Substitutions in a minibinder against a TIGR03086 family protein

The target, a TIGR03086 family protein from Chloroflexota (possibly one domain of it): MSSAELIREAVAATSHLADGVSPDNRSGRTPCAEFNVGDLLAHVAGFMATSIAAALRSYPADDADLGDNPRATWHVLGSTMADAWATPDAFEGRTHLGAREMSAFIAGHITLFETLVHGWDLATATGQRLELSNELSETSLVTAQRLCVDRAREAGAFGREVNAPAGGGPFEQALALAGRDPNWSA

The starting 70-residue minibinder: MKYDDYDLAGRLSPEDRKEYDKLLDDFKDAFASDDLTPDIFDELYDKFEELFEKNGFDDGEDYFFDFFPR

Predicted complex (target, then binder):
Amino acid sequence: MSSAELIREAVAATSHLADGVSPDNRSGRTPCAEFNVGDLLAHVAGFMATSIAAALRSYPADDADLGDNPRATWHVLGSTMADAWATPDAFEGRTHLGAREMSAFIAGHITLFETLVHGWDLATATGQRLELSNELSETSLVTAQRLCVDRAREAGAFGREVNAPAGGGPFEQALALAGRDPNWSA
Amino acid sequence: MKYDDYDLAGRLSPEDRKEYDKLLDDFKDAFASDDLTPDIFDELYDKFEELFEKNGFDDGEDYFFDFFPR
Repeated sequence: MSSAELIREAVAATSHLADGVSPDNRSGRTPCAEFNVGDLLAHVAGFMATSIAAALRSYPADDADLGDNPRATWHVLGSTMADAWATPDAFEGRTHLGAREMSAFIAGHITLFETLVHGWDLATATGQRLELSNELSETSLVTAQRLCVDRAREAGAFGREVNAPAGGGPFEQALALAGRDPNWSA
Repeated sequence: MKYDDYDLAGRLSPEDRKEYDKLLDDFKDAFASDDLTPDIFDELYDKFEELFEKNGFDDGEDYFFDFFPR
């Protein structure tokens, strides 16, 4: 499956998560110590806008104001991001992800990883289900093994690695590498 | 991201731009070919950090990492 198809599958697997955010849970804790549920939703929306700009070479990104209809806005951002990475040459050459020039190939794989890991942060914080195909789970582990190294943790990109649960699948291992406790609960 | 400079590459000398471009290609190639071990990551990151510090980008922070999940 191409990287663009994987991003679309990741968006499809996570698109419903905004539907489970409500006034009742918006100030609840998440696995991201810096973010309550509402903060996390807004953070991911901002990332999606940044990723869209990277794929289309249309930086700087627009503000991702969730507005009066955050569920619909979230869905539009996700589908727009998947469409942007499906355009010809999206993964070729150089782009900017935020202020940083990087290979567009790397920016696309960061997009895939961010979508899945923050999808899990949101799902577990709101008591929702996240179902990933075997390929998404395996790709997450491969990406985590390449990027979630001690140097990145020292730079503040990830929390400390945690132990993966015995018998855990590839995604639980990816979460552990990214500093997430797969058994985390609010 | 706190950085406002979308043209970091425009701040580099021609020689340093050439090295920056090579480091980006090396990182991509290592990532794509399953060769990105922690030791190779550290080597590439050290070269990026050195290049940025040489050109006035002082703290060599997680240039690649602001968008990674925490």

The target site combines nonpolar residues, including Phe105, Ile106, Leu147 and Phe158, with charged ones, including Arg94, Arg100, Glu101, Arg146 and Arg151. All structures and binding outcomes here are predicted, not measured.

Each candidate is compared with the baseline, the best design so far. Target residues are labelled as such; all others belong to the binder.

1. Q: Say whether Tyr20→Met, Phe27→Leu and Phe64→Met hurt or help predicted binding. A: They hurt greatly, and the baseline stays. In the baseline's first helix, Tyr20 hydrogen-bonds to the backbone of target Glu101, and Phe27 rests against target Ile106 and Leu147. Phe64 has no consistent partner. The candidate cannot be placed reliably, so the cost of losing the first two rings is only an inference.

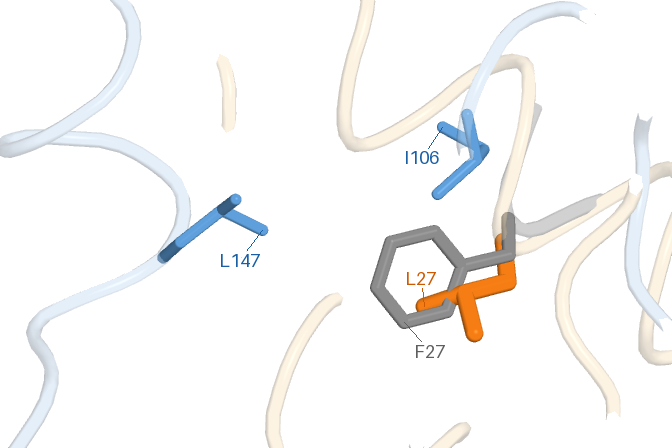
Phe27→Leu overlaid on the baseline pose, with the old side chain gray, the new one orange, and target Ile106 and Leu147 blue. Each close-up shows one of several predicted models, with close polar atoms joined by dashes; only those that persist from model to model count as bonds in the text.

2. Q: Do Phe31→Met, Phe67→Trp and Phe68→Gly impair binding? A: Yes, predicted binding is impaired, and they are dropped. Met31 keeps most of Phe31's contacts but loses target Ile106, while Trp67 adds target Phe47. In the tail, Gly68 hydrogen-bonds through its backbone to target Glu114 but gives up target Leu147, Ala157 and Phe158. Lost nonpolar packing probably outweighs the gains.

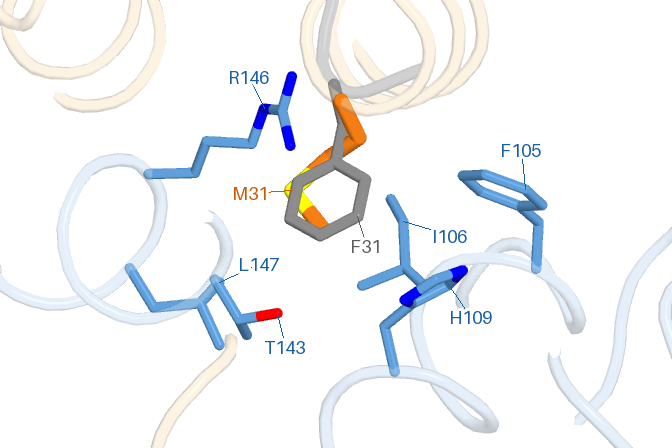
Phe31→Met beside target Phe105, Ile106, His109, Arg146 and Leu147.

3. Q: Might Phe27→Ile, Leu36→Gln and Phe65→Val make this a weaker binder? A: Yes, weaker in the prediction, so the baseline holds. Ile27 only grazes target Ile106, and loop residue Gln36 loses leucine's contact with target Arg146. In the third helix, Phe65 covers target Ala152, Ala155 and Ala157, whereas valine just reaches target Ala155. The branched replacements seem too short to stand in for the rings.

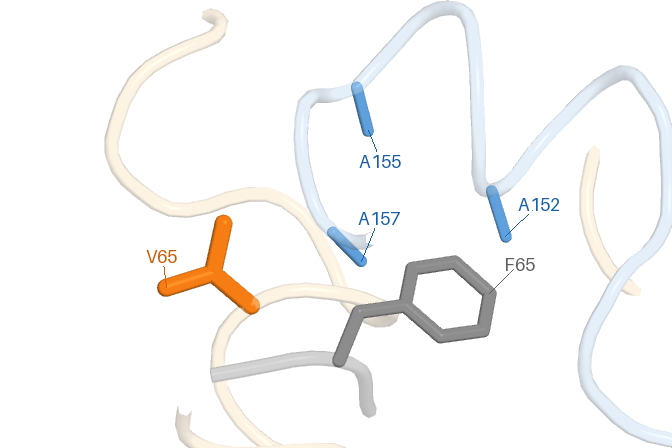
Phe65→Val beside target Ala152, Ala155 and Ala157.

4. Q: Say whether Phe31→Ala, Asp34→Phe and Phe57→Leu hurt or help. A: They hurt predicted binding severely and are discarded. No dependable complex emerges. Alanine removes a ring lodged among target Phe105, Ile106, His109, Arg146 and Leu147, a plausible cause. Phe34 also cannot keep aspartate's salt bridge to target Arg146, while loop residue Phe57 has no regular target contact to lose.

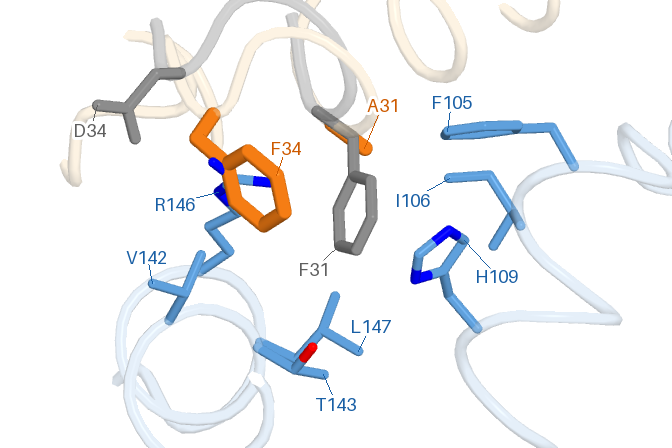
Phe31→Ala and Asp34→Phe overlaid on the baseline pose, near target Phe105, His109 and Arg146.

5. Q: Do Leu24→Pro, Asp25→Met and Phe57→Leu impair binding? A: Yes, predicted binding is greatly impaired, and the baseline stands. Leu24 lies against target Arg94 and Met102, and Asp25 forms a salt bridge with that arginine. The candidate's placement is uncertain, but methionine removes the charge, and proline, lacking a backbone amide hydrogen, may disrupt the first helix.

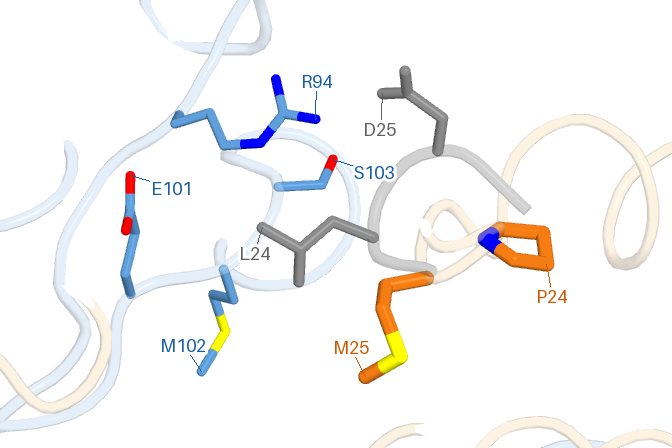
Leu24→Pro and Asp25→Met overlaid on the baseline pose, near target Arg94 and Met102.

6. Q: Would Tyr3→Lys, Phe64→Leu and Arg70→Ser make this a weaker binder? A: Not weaker, just about equivalent in the prediction; they are not kept. Lys3 meets target Tyr59, whereas Tyr3 only brushes target Ala99 and Arg100. Position 64 stays disengaged. Ser70 loses hydrogen bonds to target Gly156 and Arg180, and Pro69 leaves target Phe113 and Phe158, suggesting that these contacts are dispensable or compensated for.

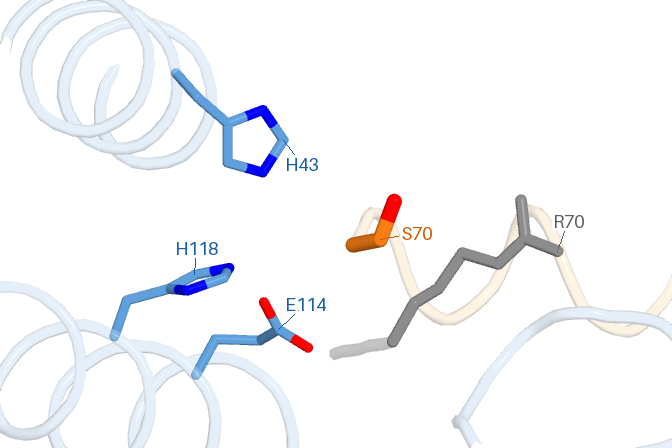
Arg70→Ser near target His43, Glu114 and His118, with the baseline overlaid on the new pose.

7. Q: Say whether Phe65→His, Phe68→Tyr and Arg70→Lys hurt or help. A: They hurt modelled binding, so the baseline remains. His65 trades the target's alanine patch for target Gly156. Tyr68 gains a hydrogen bond to the backbone of target Leu147 but leaves target Ala157 and Phe158, and Lys70 makes only glancing contacts. More polar rings may suit this nonpolar surface less well.

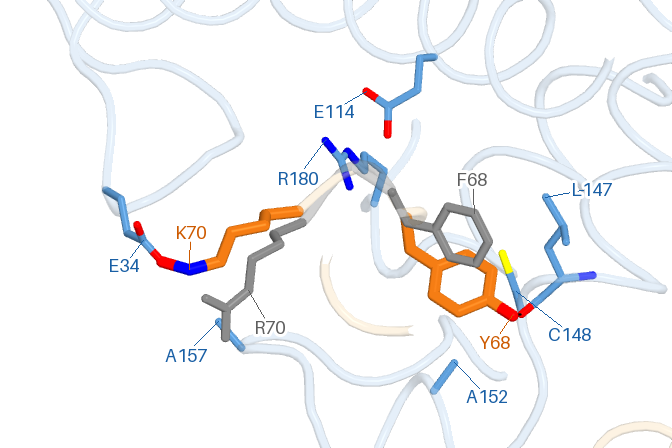
Phe68→Tyr and Arg70→Lys beside target Glu34, Leu147, Ala152, Ala157 and Arg180.

8. Q: Do Asp34→Arg, Glu49→Asp and Tyr63→Asn impair binding? A: No; predicted binding is left about intact, and the baseline is unchanged. Arg34 sits against target Arg146, replacing a salt bridge with like charges, and Asn63 loses tyrosine's contacts with target Arg100 and Glu101. New salt bridges, from Asp49 to target Arg151 and from Asp62 to target Arg100, may offset those losses.

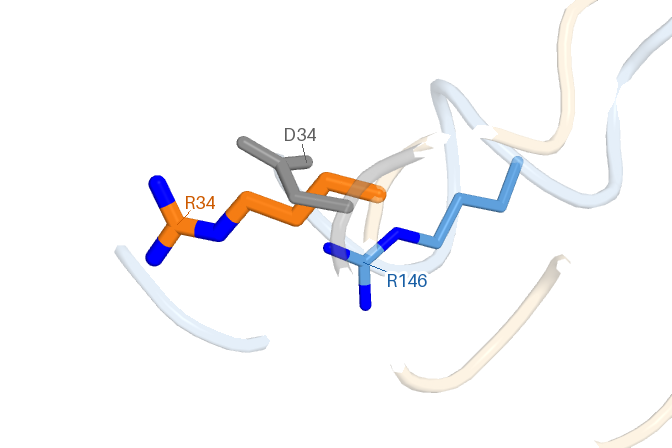
Asp34→Arg beside target Arg146.

9. Q: Might Ala32→Asn, Phe65→Trp and Phe68→Trp make this a weaker binder? A: Yes, it is predicted to be weaker and is set aside. In the baseline, Ala32 touches target Phe105, while Phe65 and Phe68 cover the target's alanine patch and its neighbours. Tryptophans might crowd that surface, but without a trustworthy pose this remains a guess.

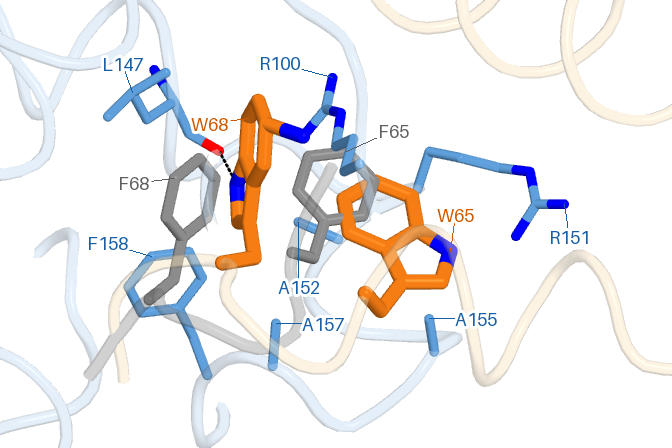
Phe65→Trp and Phe68→Trp near target Leu147, Ala152, Ala155, Ala157 and Phe158.

10. Q: Say whether Tyr20→Gly, Phe65→Trp and Phe68→Tyr hurt or help. A: They hurt computed binding greatly, and none is kept. The binder finds no convincing position. Glycine removes the side chain that holds target Glu101 and may loosen the first helix. The altered rings may also fit poorly around target Ala157.

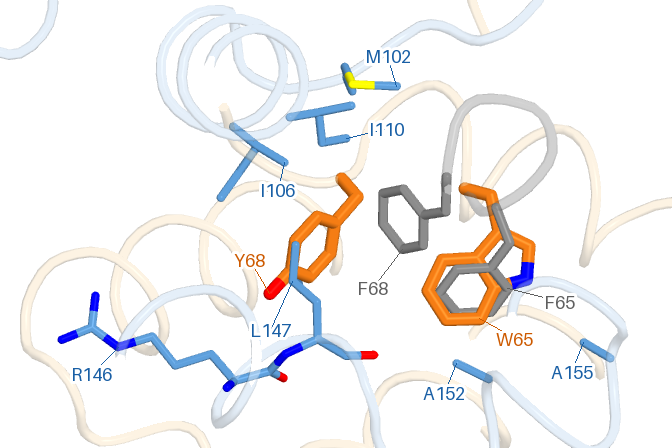
Phe65→Trp and Phe68→Tyr overlaid on the baseline pose, near target Leu147, Ala152 and Ala155.

11. Q: Do Phe31→Tyr, Phe41→Tyr and Phe68→Ile impair binding? A: Yes, predicted binding is impaired, and the baseline stays. Tyr31 preserves Phe31's contacts. In the second helix, Tyr41 keeps target Val149 but loses target Leu147 and Arg151, while Ile68 retains only target Phe158. The contacts point toward positions 41 and 68, though neither is tested alone.

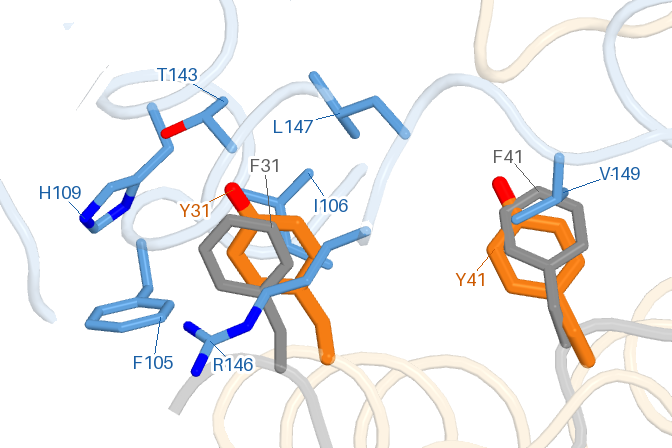
Phe31→Tyr and Phe41→Tyr beside target Phe105, Arg146, Leu147 and Val149.

12. Q: Would Asp46→Glu, Tyr63→Glu and Phe67→Pro make this a weaker binder? A: Yes, far weaker by prediction, so they are dropped. In the baseline, Asp46 pairs with target Arg151, Tyr63 engages target Arg100 and Glu101, and Phe67 lies on target Thr50, Leu97 and Gly98. The new pose is unreliable; proline removes a contacting ring and may distort the third helix.

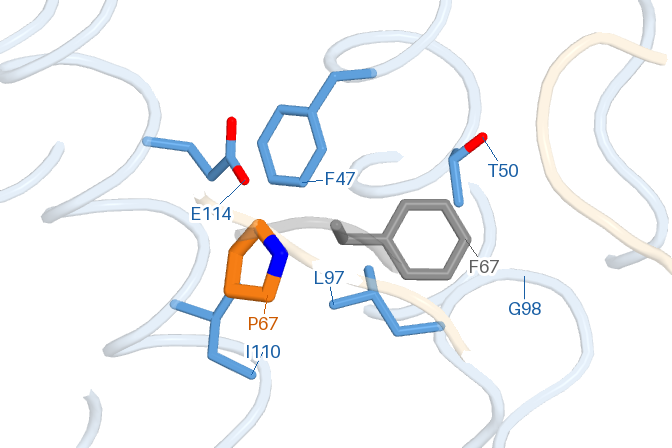
Phe67→Pro near target Phe47, Thr50, Leu97 and Gly98.

13. Q: Say whether Lys28→Pro, Phe31→Leu and Asp34→Tyr hurt or help. A: They hurt predicted binding severely, and the baseline holds. No clear binding mode emerges. Proline may kink the first helix where Lys28 meets target Ser103 and Phe105. Leucine also offers less surface than Phe31, and Tyr34 has no charge to pair with target Arg146.

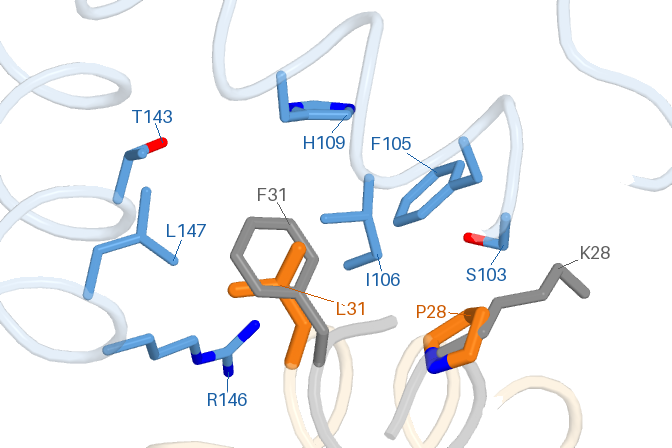
Lys28→Pro and Phe31→Leu near target Ser103, Phe105, Ile106 and Leu147.

14. Q: Do Lys28→Glu, Ala32→Lys and Tyr63→Glu impair binding? A: No, they improve predicted binding, and this candidate becomes the baseline. Glu28 keeps lysine's packing and adds a hydrogen bond to target Ser103, whose hydroxyl suits a carboxylate. Lys32 still touches target Phe105. Glu63 exchanges tyrosine's contacts for a hydrogen bond to the backbone of target Ala99. Target Arg100 gains a salt bridge from Asp62 and a hydrogen bond from Tyr20, and Phe64 reaches target Met102. The added polar contacts may explain the gain, but no single substitution can claim it.

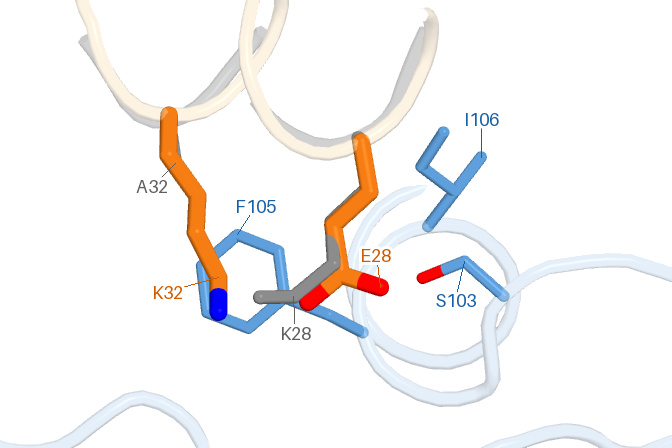
Lys28→Glu and Ala32→Lys beside target Ser103, Phe105 and Ile106.

15. Q: Might Tyr6→Ile, Ser13→Asn and Asp66→Ser make this a weaker binder? A: Not weaker; it is predicted to be stronger, and all three enter the baseline. Tyr6, in the opening loop, rests on target Tyr59, whereas Ile6 only skims target Ala99. Positions 13 and 66 have no lasting target contact before or after. Elsewhere, Phe65 trades target Ala157 for target Arg151, and Asp62 adds packing against target Arg100. These shifts do not clearly explain the gain.

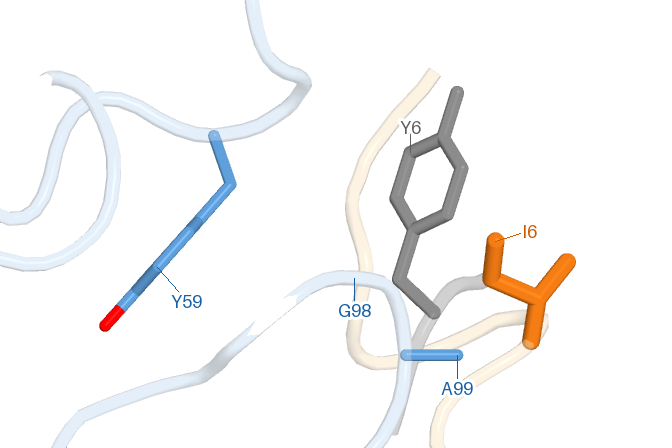
Tyr6→Ile near target Tyr59, Gly98 and Ala99.

16. Q: Say whether Tyr3→Phe, Asp7→Ser and Asp39→Glu hurt or help. A: They hurt modelled binding and are not kept. In this baseline, Tyr3 touches target Tyr59 and His96, and Asp7 hydrogen-bonds to that histidine. Phe3 keeps only the histidine contact, Ser7 loses the hydrogen bond, and position 39 stays disengaged. A looser opening loop is a plausible cause.

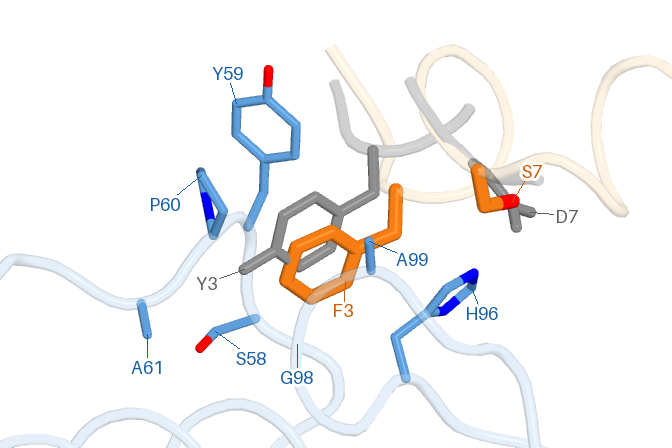
Tyr3→Phe and Asp7→Ser beside target Tyr59, His96 and Ala99.

17. Q: Do Asp34→Gly, Phe41→Tyr and Pro69→Asn impair binding? A: Yes, predicted binding is impaired, and the baseline stands. Gly34 loses the salt bridge to target Arg146, while Tyr41 keeps Phe41's partners. Asn69 retains a backbone hydrogen bond to target Arg180 but moves to target Phe35, abandoning proline's seat among target Phe113, Glu114, Val117, His118 and Phe158. Since candidate 8 tolerates losing the same salt bridge, the lost proline packing may matter more.

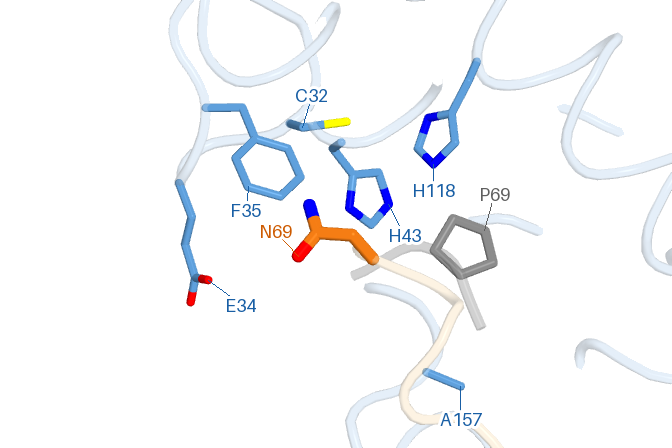
Pro69→Asn near target Phe35, His118 and Ala157, with the baseline overlaid on the new pose.

The best design is candidate 15, predicted to bind far better than the start. It carries Tyr6→Ile, Ser13→Asn, Lys28→Glu, Ala32→Lys, Tyr63→Glu and Asp66→Ser.

Its sequence: MKYDDIDLAGRLNPEDRKEYDKLLDDFEDAFKSDDLTPDIFDELYDKFEELFEKNGFDDGEDEFFSFFPR

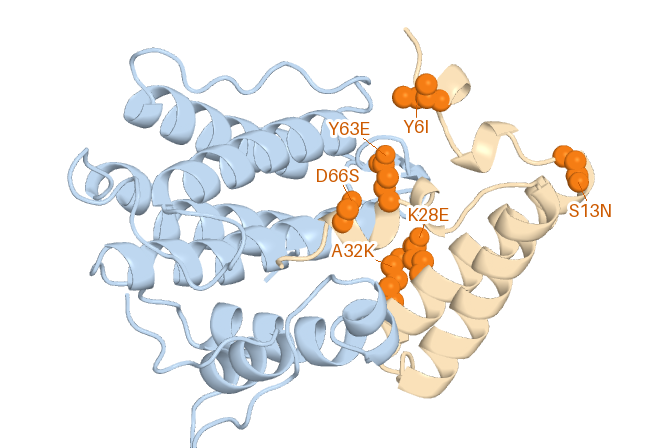
The final complex, with the target pale blue, the binder pale orange and side chains that differ from the start as orange spheres.

What does this target want from a binder? Because substitutions come in groups, lessons about single positions are inferences. The predictions favor phenylalanines over the nonpolar surface: Phe27 and Phe31 by target Ile106, Phe41 by target Val149, Phe65 on the alanine patch, Phe67 by target Leu97, and Phe68 by target Leu147 and Phe158. Leu24 and Pro69 extend that packing.

Around this core, the predictions favor acidic side chains facing arginines: Asp21 and Asp25 toward target Arg94, Asp62 toward target Arg100, and Asp42, Asp46 and Glu49 toward target Arg151. They also favor hydrogen bonds from Asp7, Tyr20 and Glu28 to target His96, Glu101 and Ser103, respectively. Positions 34, 63 and 70 tolerate some change. The predictions argue against shrinking, enlarging or adding polarity to the core rings, and against placing proline or glycine within the contacting helices.